Substitutions in a minibinder against a MarR family regulator

The target is a DNA-binding MarR family transcriptional regulator from Paenibacillus.

Target sequence: MSKEQNTTLLLNKLLCVSRQLKRSLQVMNIDPNLNNSTISVMFQLEHHSMKMNDIADYLCITLGAATSLVDKLERQHLVERVRSVEDRRIIFVQLTSTGKDKIQSLRNHILSEVRSIFNEVSNEDLQSYIHTAQSLEALLSAYNENVCKTT

Starting binder: SSSSLFFLLKLAIFLFFLFFSDEFEDEDELDEQLDFFVEKLSKFGNLEELLKAANELESMVMSNGDFTDEEKKKARKFFRRLKKQIRKAIRRRQ

In silico complex, binder last:
């Protein structure tokens, strides 16, 4: 098959995998008050606090939509706004202790389901999947850095 | 390259549809996000290329037997709104 045909097939397969991933995550997520954007932001917040602009950029949404999302999470006591020590005009969003507990519980549930899904898959095949995913991630990251650097 | 551009545009549109489009509670909020999305994506090509990518992706989704009738119904509604925003942006430029 040509490179163009293989590229089209790869796109089709990525669409199908993404669709199946969304369906799997919906089955795994038993909290009706958390959606994909919310969960994604909370996972990111485990690594570091984020300014509102950072959240908007991460999700590729407007600042107003990011503010609404954070307001919803704050109303649920999952996140809080904290002023920067270095510049009191800067406000960071971070997980509360309740938010950390919630996302860790969700992570553990997801990992349990993932182990179940791959239970019948050999360790050799798993390693092959990991290498392929790492290669695709690296390729896409390099492209994004060259093309999509914006605020 | 041009092929890489269309691949990434179609993937970006599909991921937005799949993970984000139904997270907006009303049509005005969705339209605002689509306008923002169109603006960001048009920086990597032009609006005509974005419209072409949207049409090609829609065709790929509608012809895919793995998608349910309900998923195709949601996708058709999303693509109609997305293309409306793209065409509106083209008119504003003229």

All structures and binding outcomes here are predicted from a modeled interface, not measured.

1. Problem: In the starting binder, our first baseline, Leu5 grazes target Tyr143, Phe14 rests on target Leu15, and Phe36 covers target Cys60, Ile61 and Thr62. True or false: p.Leu5Arg + p.Phe14His + p.Phe36Leu weakens predicted binding. Solution: True, greatly, so the baseline stays. No reliable complex emerges. Losing two phenylalanines may strip away nonpolar surface, but no single substitution can be blamed.

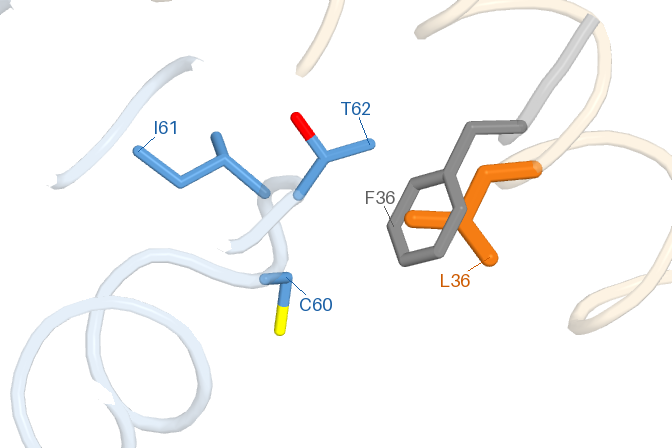
Binder p.Phe36Leu beside target Cys60, Ile61 and Thr62, with the old side chain gray, the new one orange and target residues blue. In every panel, a dashed line is a polar contact in that particular model; the text goes by what most predictions agree on, which may be fewer bonds.

2. Problem: Phe20 lies against target Leu59, while Phe67 and Glu71 meet target Arg19, the glutamate through a salt bridge. Is p.Phe20Ser + p.Phe67Tyr + p.Glu71Leu predicted to be beneficial, detrimental or neutral? Solution: Highly detrimental, and it is dropped. The binder's placement becomes uncertain. Leucine cannot pair with arginine's charge, and serine offers Leu59 little surface; either could contribute.

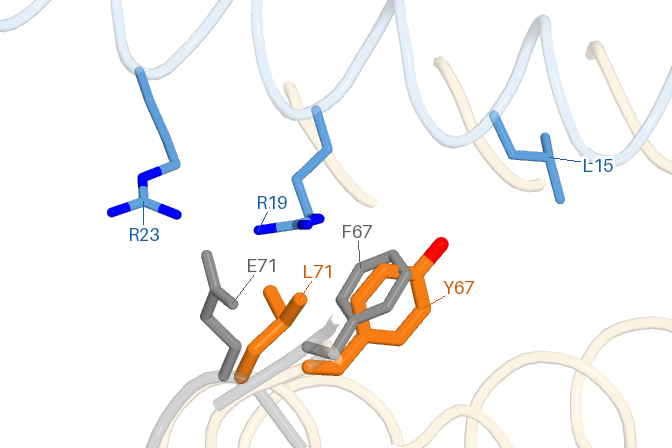
Binder p.Phe67Tyr + p.Glu71Leu with target Leu15, Arg19 and Arg23.

3. Problem: Phe20 contacts target Leu59, Phe44 contacts target Val147 and Cys148, and Asp66 makes a backbone hydrogen bond with target Arg19. Does p.Phe20Ile + p.Phe44Arg + p.Asp66Glu improve predicted binding over the baseline? Solution: Yes, and this mutant becomes the baseline. Ile20 and Arg44 touch the target only lightly, Glu66 keeps the backbone bond, and binder Phe24 gains target Ala65. These contacts do not clearly explain the gain.

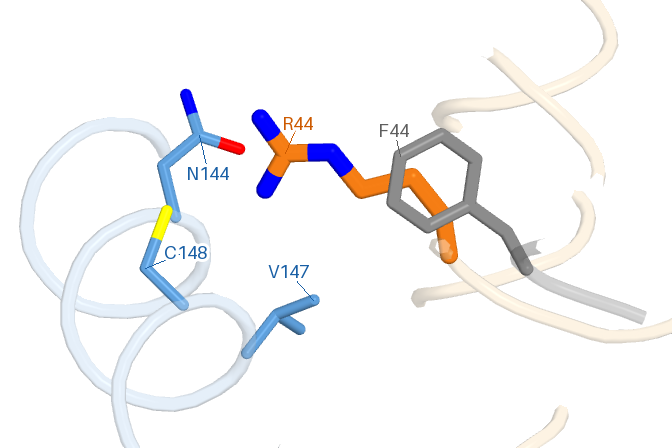
Binder p.Phe44Arg with target Asn144, Val147 and Cys148.

4. Problem: Asp22 forms a salt bridge with target Lys22. Glu23 lies against target Asn35 and hydrogen-bonds to target Asn36 and Ser37. Would p.Asp22Ala + p.Glu23Asn make modeled binding worse or better? Solution: Much worse, so the baseline stands. The model finds no convincing binding position. Removing both carboxylates probably undoes the salt bridge and weakens the neighboring hydrogen bonds.

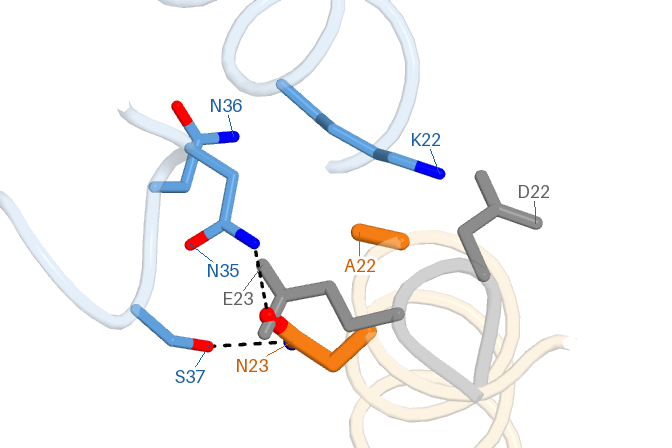
Binder p.Asp22Ala + p.Glu23Asn with target Lys22, Asn35, Asn36 and Ser37.

5. Problem: Glu23 engages target Asn35 through Ser37, Gln33 hydrogen-bonds to target Thr62, and Phe36 covers target Cys60 through Thr62. Is p.Glu23Asp + p.Gln33Asn + p.Phe36His expected to harm binding? Solution: No, it is predicted to help, and all three carry forward. The shorter Asp23 and Asn33 still bond to Ser37 and Thr62, respectively. His36 adds a hydrogen bond to the target's Ile61 backbone, and binder Glu32 meets Thr62. A ring that also hydrogen-bonds may suit this loop, although the credit belongs to the set.

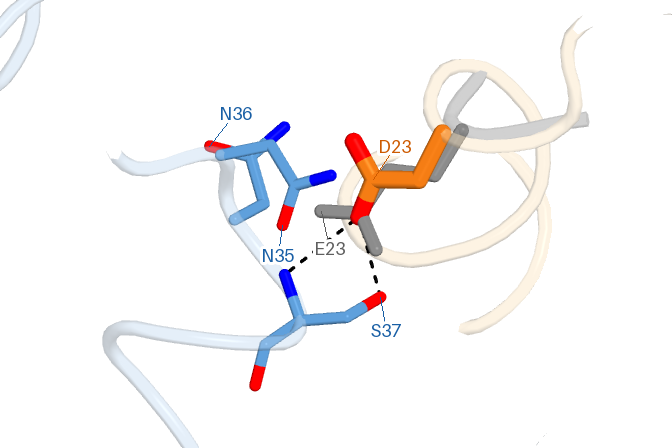
Binder p.Glu23Asp with target Asn35, Asn36 and Ser37.

6. Problem: In the binder's first helix, Phe7 nestles among target Thr7, Leu10, Leu11 and Leu14, and Phe14 meets target Leu15. If the binder carried p.Phe7Trp + p.Phe14Tyr, would predicted binding strengthen? Solution: No, it would weaken, so neither is kept. Both rings retain their leucine partners, and Trp7 bonds to the target's Thr7 backbone. However, binder Glu32, Asn33 and Leu57 each lose a contact, suggesting that the larger rings shift the fit.

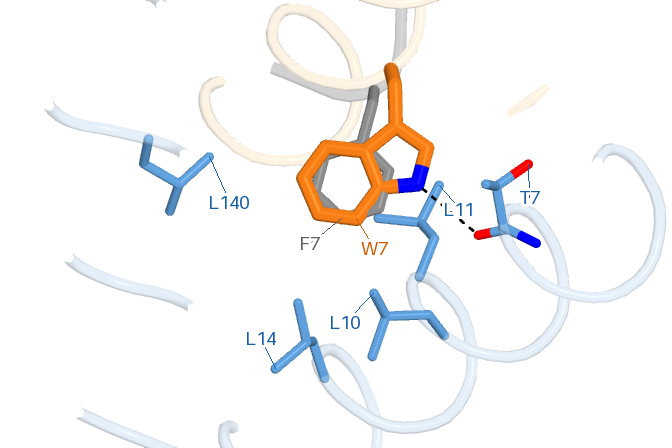
Binder p.Phe7Trp with target Thr7, Leu10, Leu11, Leu14 and Leu140.

7. Problem: Phe14 rests on target Leu15, Asn33 hydrogen-bonds to target Thr62, and Phe37 touches target Cys60. True or false: p.Phe14Leu + p.Asn33His + p.Phe37Asp lowers predicted binding. Solution: True, sharply, and the baseline holds. No dependable complex is modeled. Plausible causes include a smaller contact with Leu15, disrupted bonds to Thr62, and a charge at a nonpolar contact.

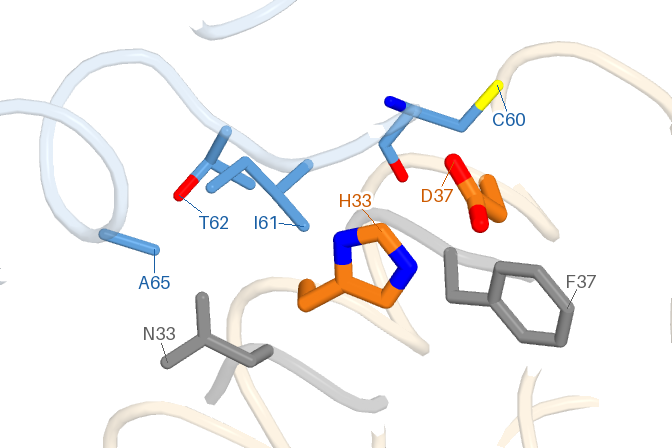
Binder p.Asn33His + p.Phe37Asp with target Cys60, Ile61, Thr62 and Ala65.

8. Problem: Ala12 has no persistent target partner, and Phe16 only brushes target Leu59 and Cys60. Which prediction fits p.Ala12Ser + p.Phe16Trp: beneficial, detrimental or neutral? Solution: Beneficial, giving a new baseline. Ser12 makes no lasting contact, but Trp16 hydrogen-bonds to the backbone of target Leu59 and Cys60. Binder Ser4 gains target Tyr143, while Glu32 leaves target Thr62. Tryptophan's ring NH, which phenylalanine lacks, is a plausible explanation, though the two substitutions are not tested apart.

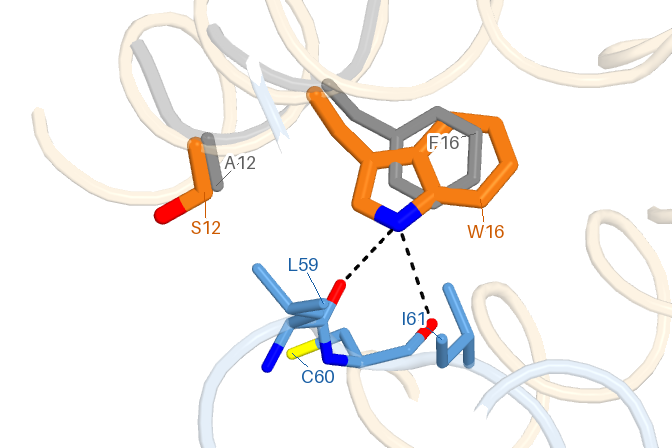
Binder p.Ala12Ser + p.Phe16Trp with target Leu59, Cys60 and Ile61.

9. Problem: Ile20 contacts target Leu59, Glu29 skims target Ala65, and Met60 lies across target Leu11 and Asn12. Compared with the baseline, does p.Ile20Leu + p.Glu29Asp + p.Met60Gln improve predicted binding? Solution: No, it declines, and the mutant is discarded. Leu20 adds target Ser37, Asp29 loses touch, and Gln60 trades packing for a hydrogen bond to Asn12. Binder Leu11 loses target Leu11, Trp16 its Leu59 bond, and Asn64 its Asn12 bond. These losses may outweigh the gains.

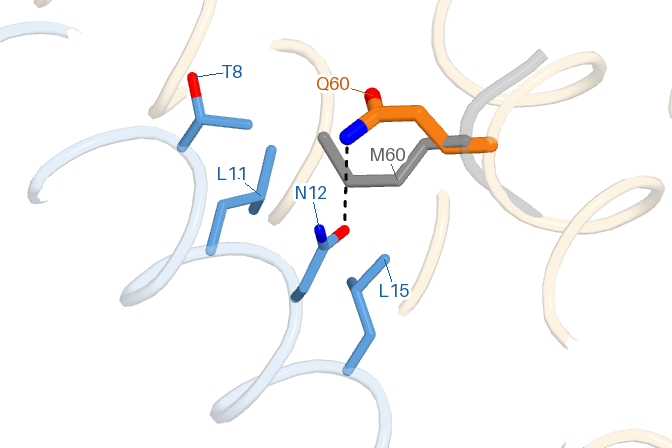
Binder p.Met60Gln with target Thr8, Leu11, Asn12 and Leu15.

10. Problem: Leu8 leans on target Tyr143, and Phe24, in a binder loop, on target Ile61. Would p.Leu8Val + p.Phe24Ala make predicted binding worse or better? Solution: Neither, so the baseline is retained. Val8 still reaches Tyr143, while Ala24 loses Ile61. New contacts nearby, including a salt bridge from binder Glu25 to target Lys72, may compensate.

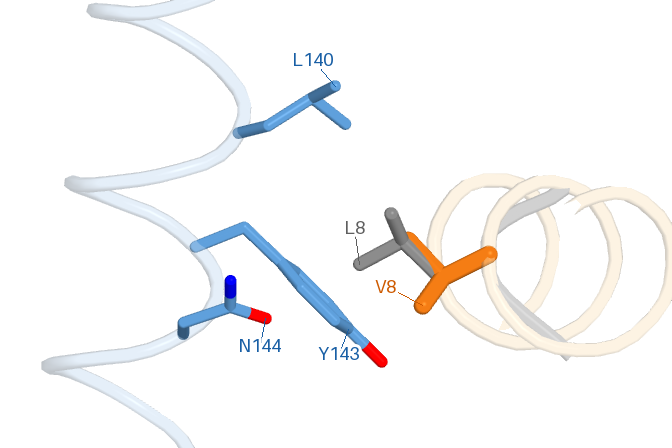
Binder p.Leu8Val with target Leu140, Tyr143 and Asn144.

11. Problem: Trp16 hydrogen-bonds to the backbone of target Leu59 and Cys60, Asp23 to target Ser37, and Asn33 to target Thr62. Is p.Trp16Phe + p.Asp23Thr + p.Asn33Tyr likely to harm modeled binding? Solution: Yes, severely, and it is set aside. Phe16 loses steady contact, Thr23 merely touches target Asn35, and Tyr33 rests on target Ile61 and Ala65. All those hydrogen bonds vanish, as does binder His36's bond to Ile61. Packing alone apparently cannot replace this network.

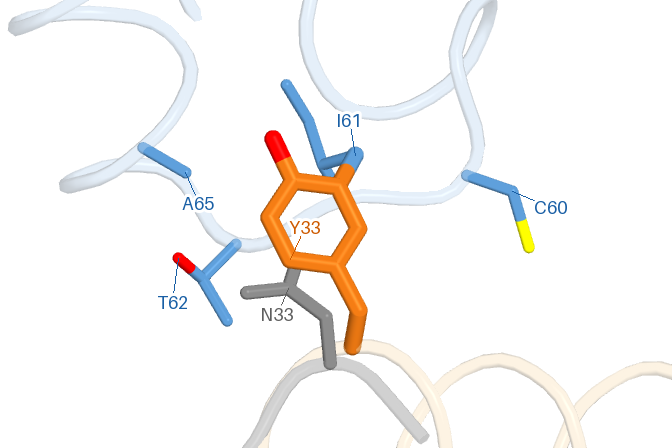
Binder p.Asn33Tyr with target Cys60, Ile61, Thr62 and Ala65.

12. Problem: Asp23 bonds to target Ser37, Phe37 touches target Cys60, and Val61 grazes target Leu15. With p.Asp23Glu + p.Phe37Trp + p.Val61Ile, would predicted binding get stronger? Solution: No, it would weaken, so the baseline stays. Glu23 bonds to target Asn35 and Asn36 instead, Trp37 keeps Cys60, and Ile61 has no steady partner. Binder Phe14 gains target Ser18, but Trp16 loses its Leu59 bond and Leu11 loses target Leu11. Added bulk may displace the binder.

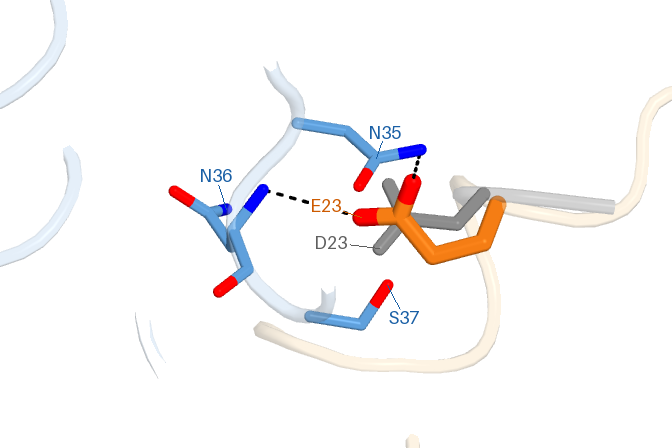
Binder p.Asp23Glu with target Asn35, Asn36 and Ser37.

13. Problem: Leu8 meets target Tyr143, Ile20 meets target Leu59, and Lys40 forms a salt bridge with target Asp57. True or false: p.Leu8Met + p.Ile20Ala + p.Lys40Leu reduces predicted binding. Solution: True, and none carries forward. Met8 adds target Leu140, and binder Phe19 gains a backbone bond with target Ser37. Yet Ala20 makes only glancing contact, and Leu40 swaps the salt bridge for contact with target Cys60. Either loss could explain the decline.

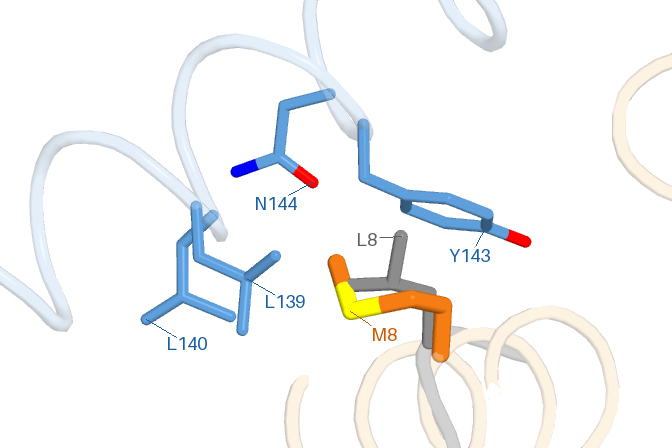
Binder p.Leu8Met with target Leu139, Leu140, Tyr143 and Asn144.

14. Problem: Ser3, near the binder's N terminus, has no steady partner, and Val61 brushes target Leu15. Is p.Ser3Met + p.Val61Ile predicted to be beneficial, detrimental or neutral? Solution: Neutral, leaving the baseline unchanged. Met3 reaches target Glu4 and Thr7, while Ile61 makes no lasting contact. This suggests that positions 23 and 37 matter more than 61 in mutant 12.

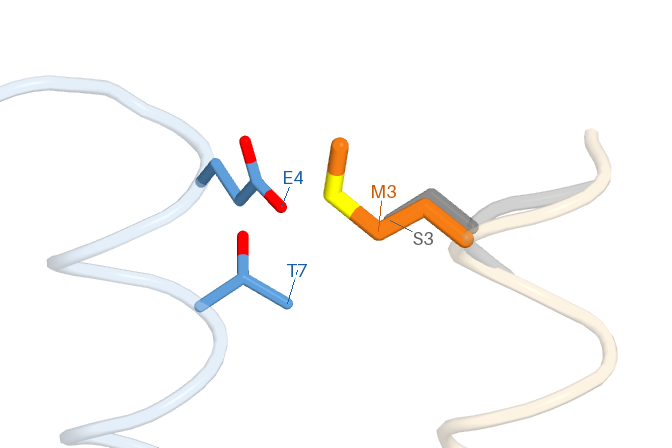
Binder p.Ser3Met with target Glu4 and Thr7.

15. Problem: Leu5 makes a backbone hydrogen bond with target Tyr143, Phe7 sits among target Thr7, Leu10, Leu11 and Leu14, and His36 bonds to the target's Ile61 backbone. Does p.Leu5Ile + p.Phe7Asn + p.His36Glu improve on the baseline's predicted binding? Solution: No, it declines, and the baseline remains. Ile5 touches Tyr143 without the bond, Asn7 retains only Leu11, and Glu36 loses its hydrogen bond while approaching target Asp57. Poorer hydrophobic coverage and charge repulsion probably contribute.

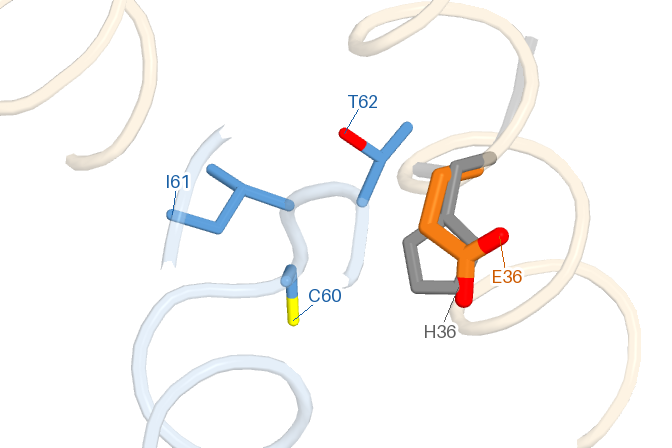
Binder p.His36Glu with target Cys60, Ile61 and Thr62.

16. Problem: Neither Ser3 nor the binder's loop residue Asn46 consistently touches the target. Would p.Ser3Met + p.Asn46Ser make modeled binding worse or better? Solution: Neither, and it is not adopted. Met3 again meets target Glu4 and Thr7, while Ser46 stays clear. Contact at this polar edge seems to add little.

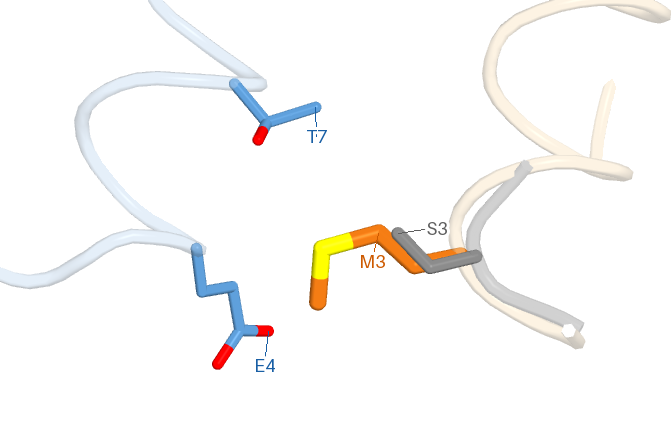
Binder p.Ser3Met beside target Glu4 and Thr7.

17. Problem: Leu5 makes a backbone bond with target Tyr143, and Asn64 hydrogen-bonds to target Asn12. Glu66 has a salt bridge to target Lys13 and a backbone bond with target Arg19. Is p.Leu5Val + p.Asn64Phe + p.Glu66Pro expected to harm binding? Solution: Yes, it is predicted to be harmful, so the baseline stands. Val5 loses contact, Phe64 rests on target Asn12 and Leu15, and Pro66 keeps only the backbone bond. Binder Leu11, Leu57 and Glu71 also lose packing contacts. The added ring apparently cannot offset these losses.

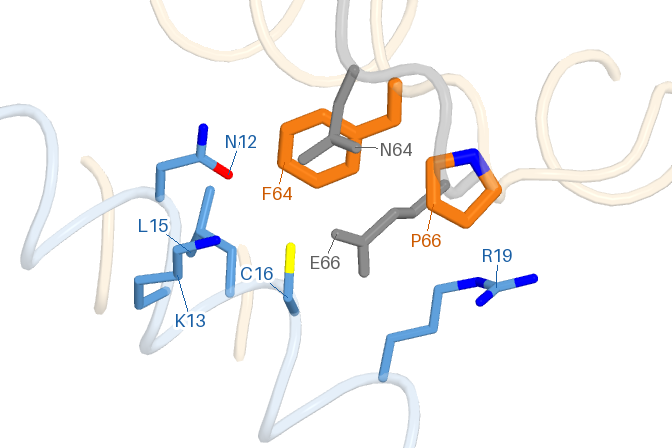
Binder p.Asn64Phe + p.Glu66Pro with target Asn12, Lys13, Leu15, Cys16 and Arg19.

18. Problem: Ser1 skims target Tyr143, and Phe37 lies against target Cys60. If the binder carried p.Ser1Glu + p.Phe37Met, would predicted binding strengthen? Solution: No, it would stay about the same, and the baseline is kept. Glu1 has no steady partner, while Met37 preserves the Cys60 contact. A nonpolar side chain of similar size seems sufficient here.

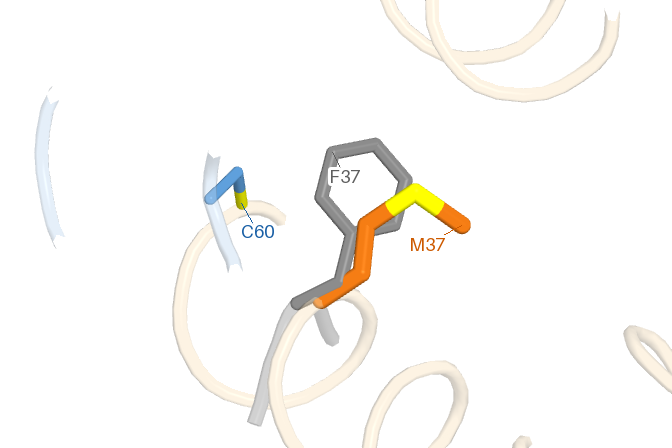
Binder p.Phe37Met with target Cys60.

The best design is mutant 8, which carries p.Ala12Ser + p.Phe16Trp + p.Phe20Ile + p.Glu23Asp + p.Gln33Asn + p.Phe36His + p.Phe44Arg + p.Asp66Glu. Its interface is modeled with confidence, and its predicted binding is far better than the starting binder's.

Final binder: SSSSLFFLLKLSIFLWFLFISDDFEDEDELDENLDHFVEKLSKRGNLEELLKAANELESMVMSNGEFTDEEKKKARKFFRRLKKQIRKAIRRRQ

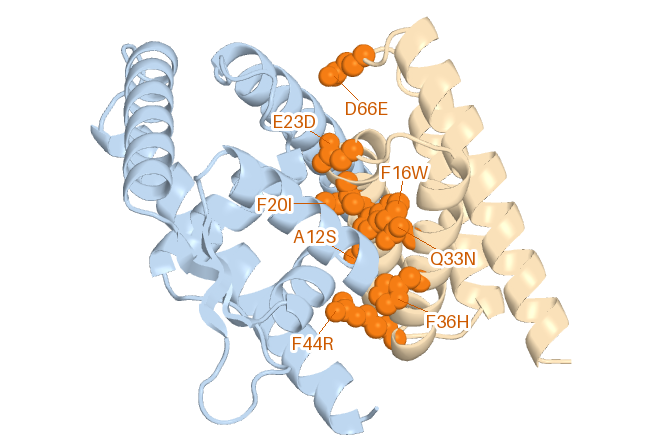
The final complex, with the target pale blue, the binder pale orange and side chains that differ from the start as orange spheres.

What does this target want? Because substitutions come in groups, each preference is an inference. Along the target's Leu10, Leu11, Leu14 and Leu15, the predictions favor a nonpolar binder face of Phe7, Leu11, Phe14, Leu57 and Met60. Every mutant replacing either phenylalanine fares worse.

Around target Leu59 through Thr62, they favor hydrogen bonds from binder Trp16, Asn33 and His36, supported by Ile20 and phenylalanine or methionine at 37. At target Ser37, they favor a short carboxylate, binder Asp23. They also favor complementary charges: binder Asp22, Lys40, Glu66 and Glu71 face target Lys22, Asp57, Lys13 and Arg19, respectively.

Binder positions 1, 3, 8, 24, 46 and 61 tolerate some change. The predictions argue against removing salt bridges, placing acids at binder positions 36 or 37, shrinking position 20 to alanine or serine, and trading established hydrogen bonds for extra bulk.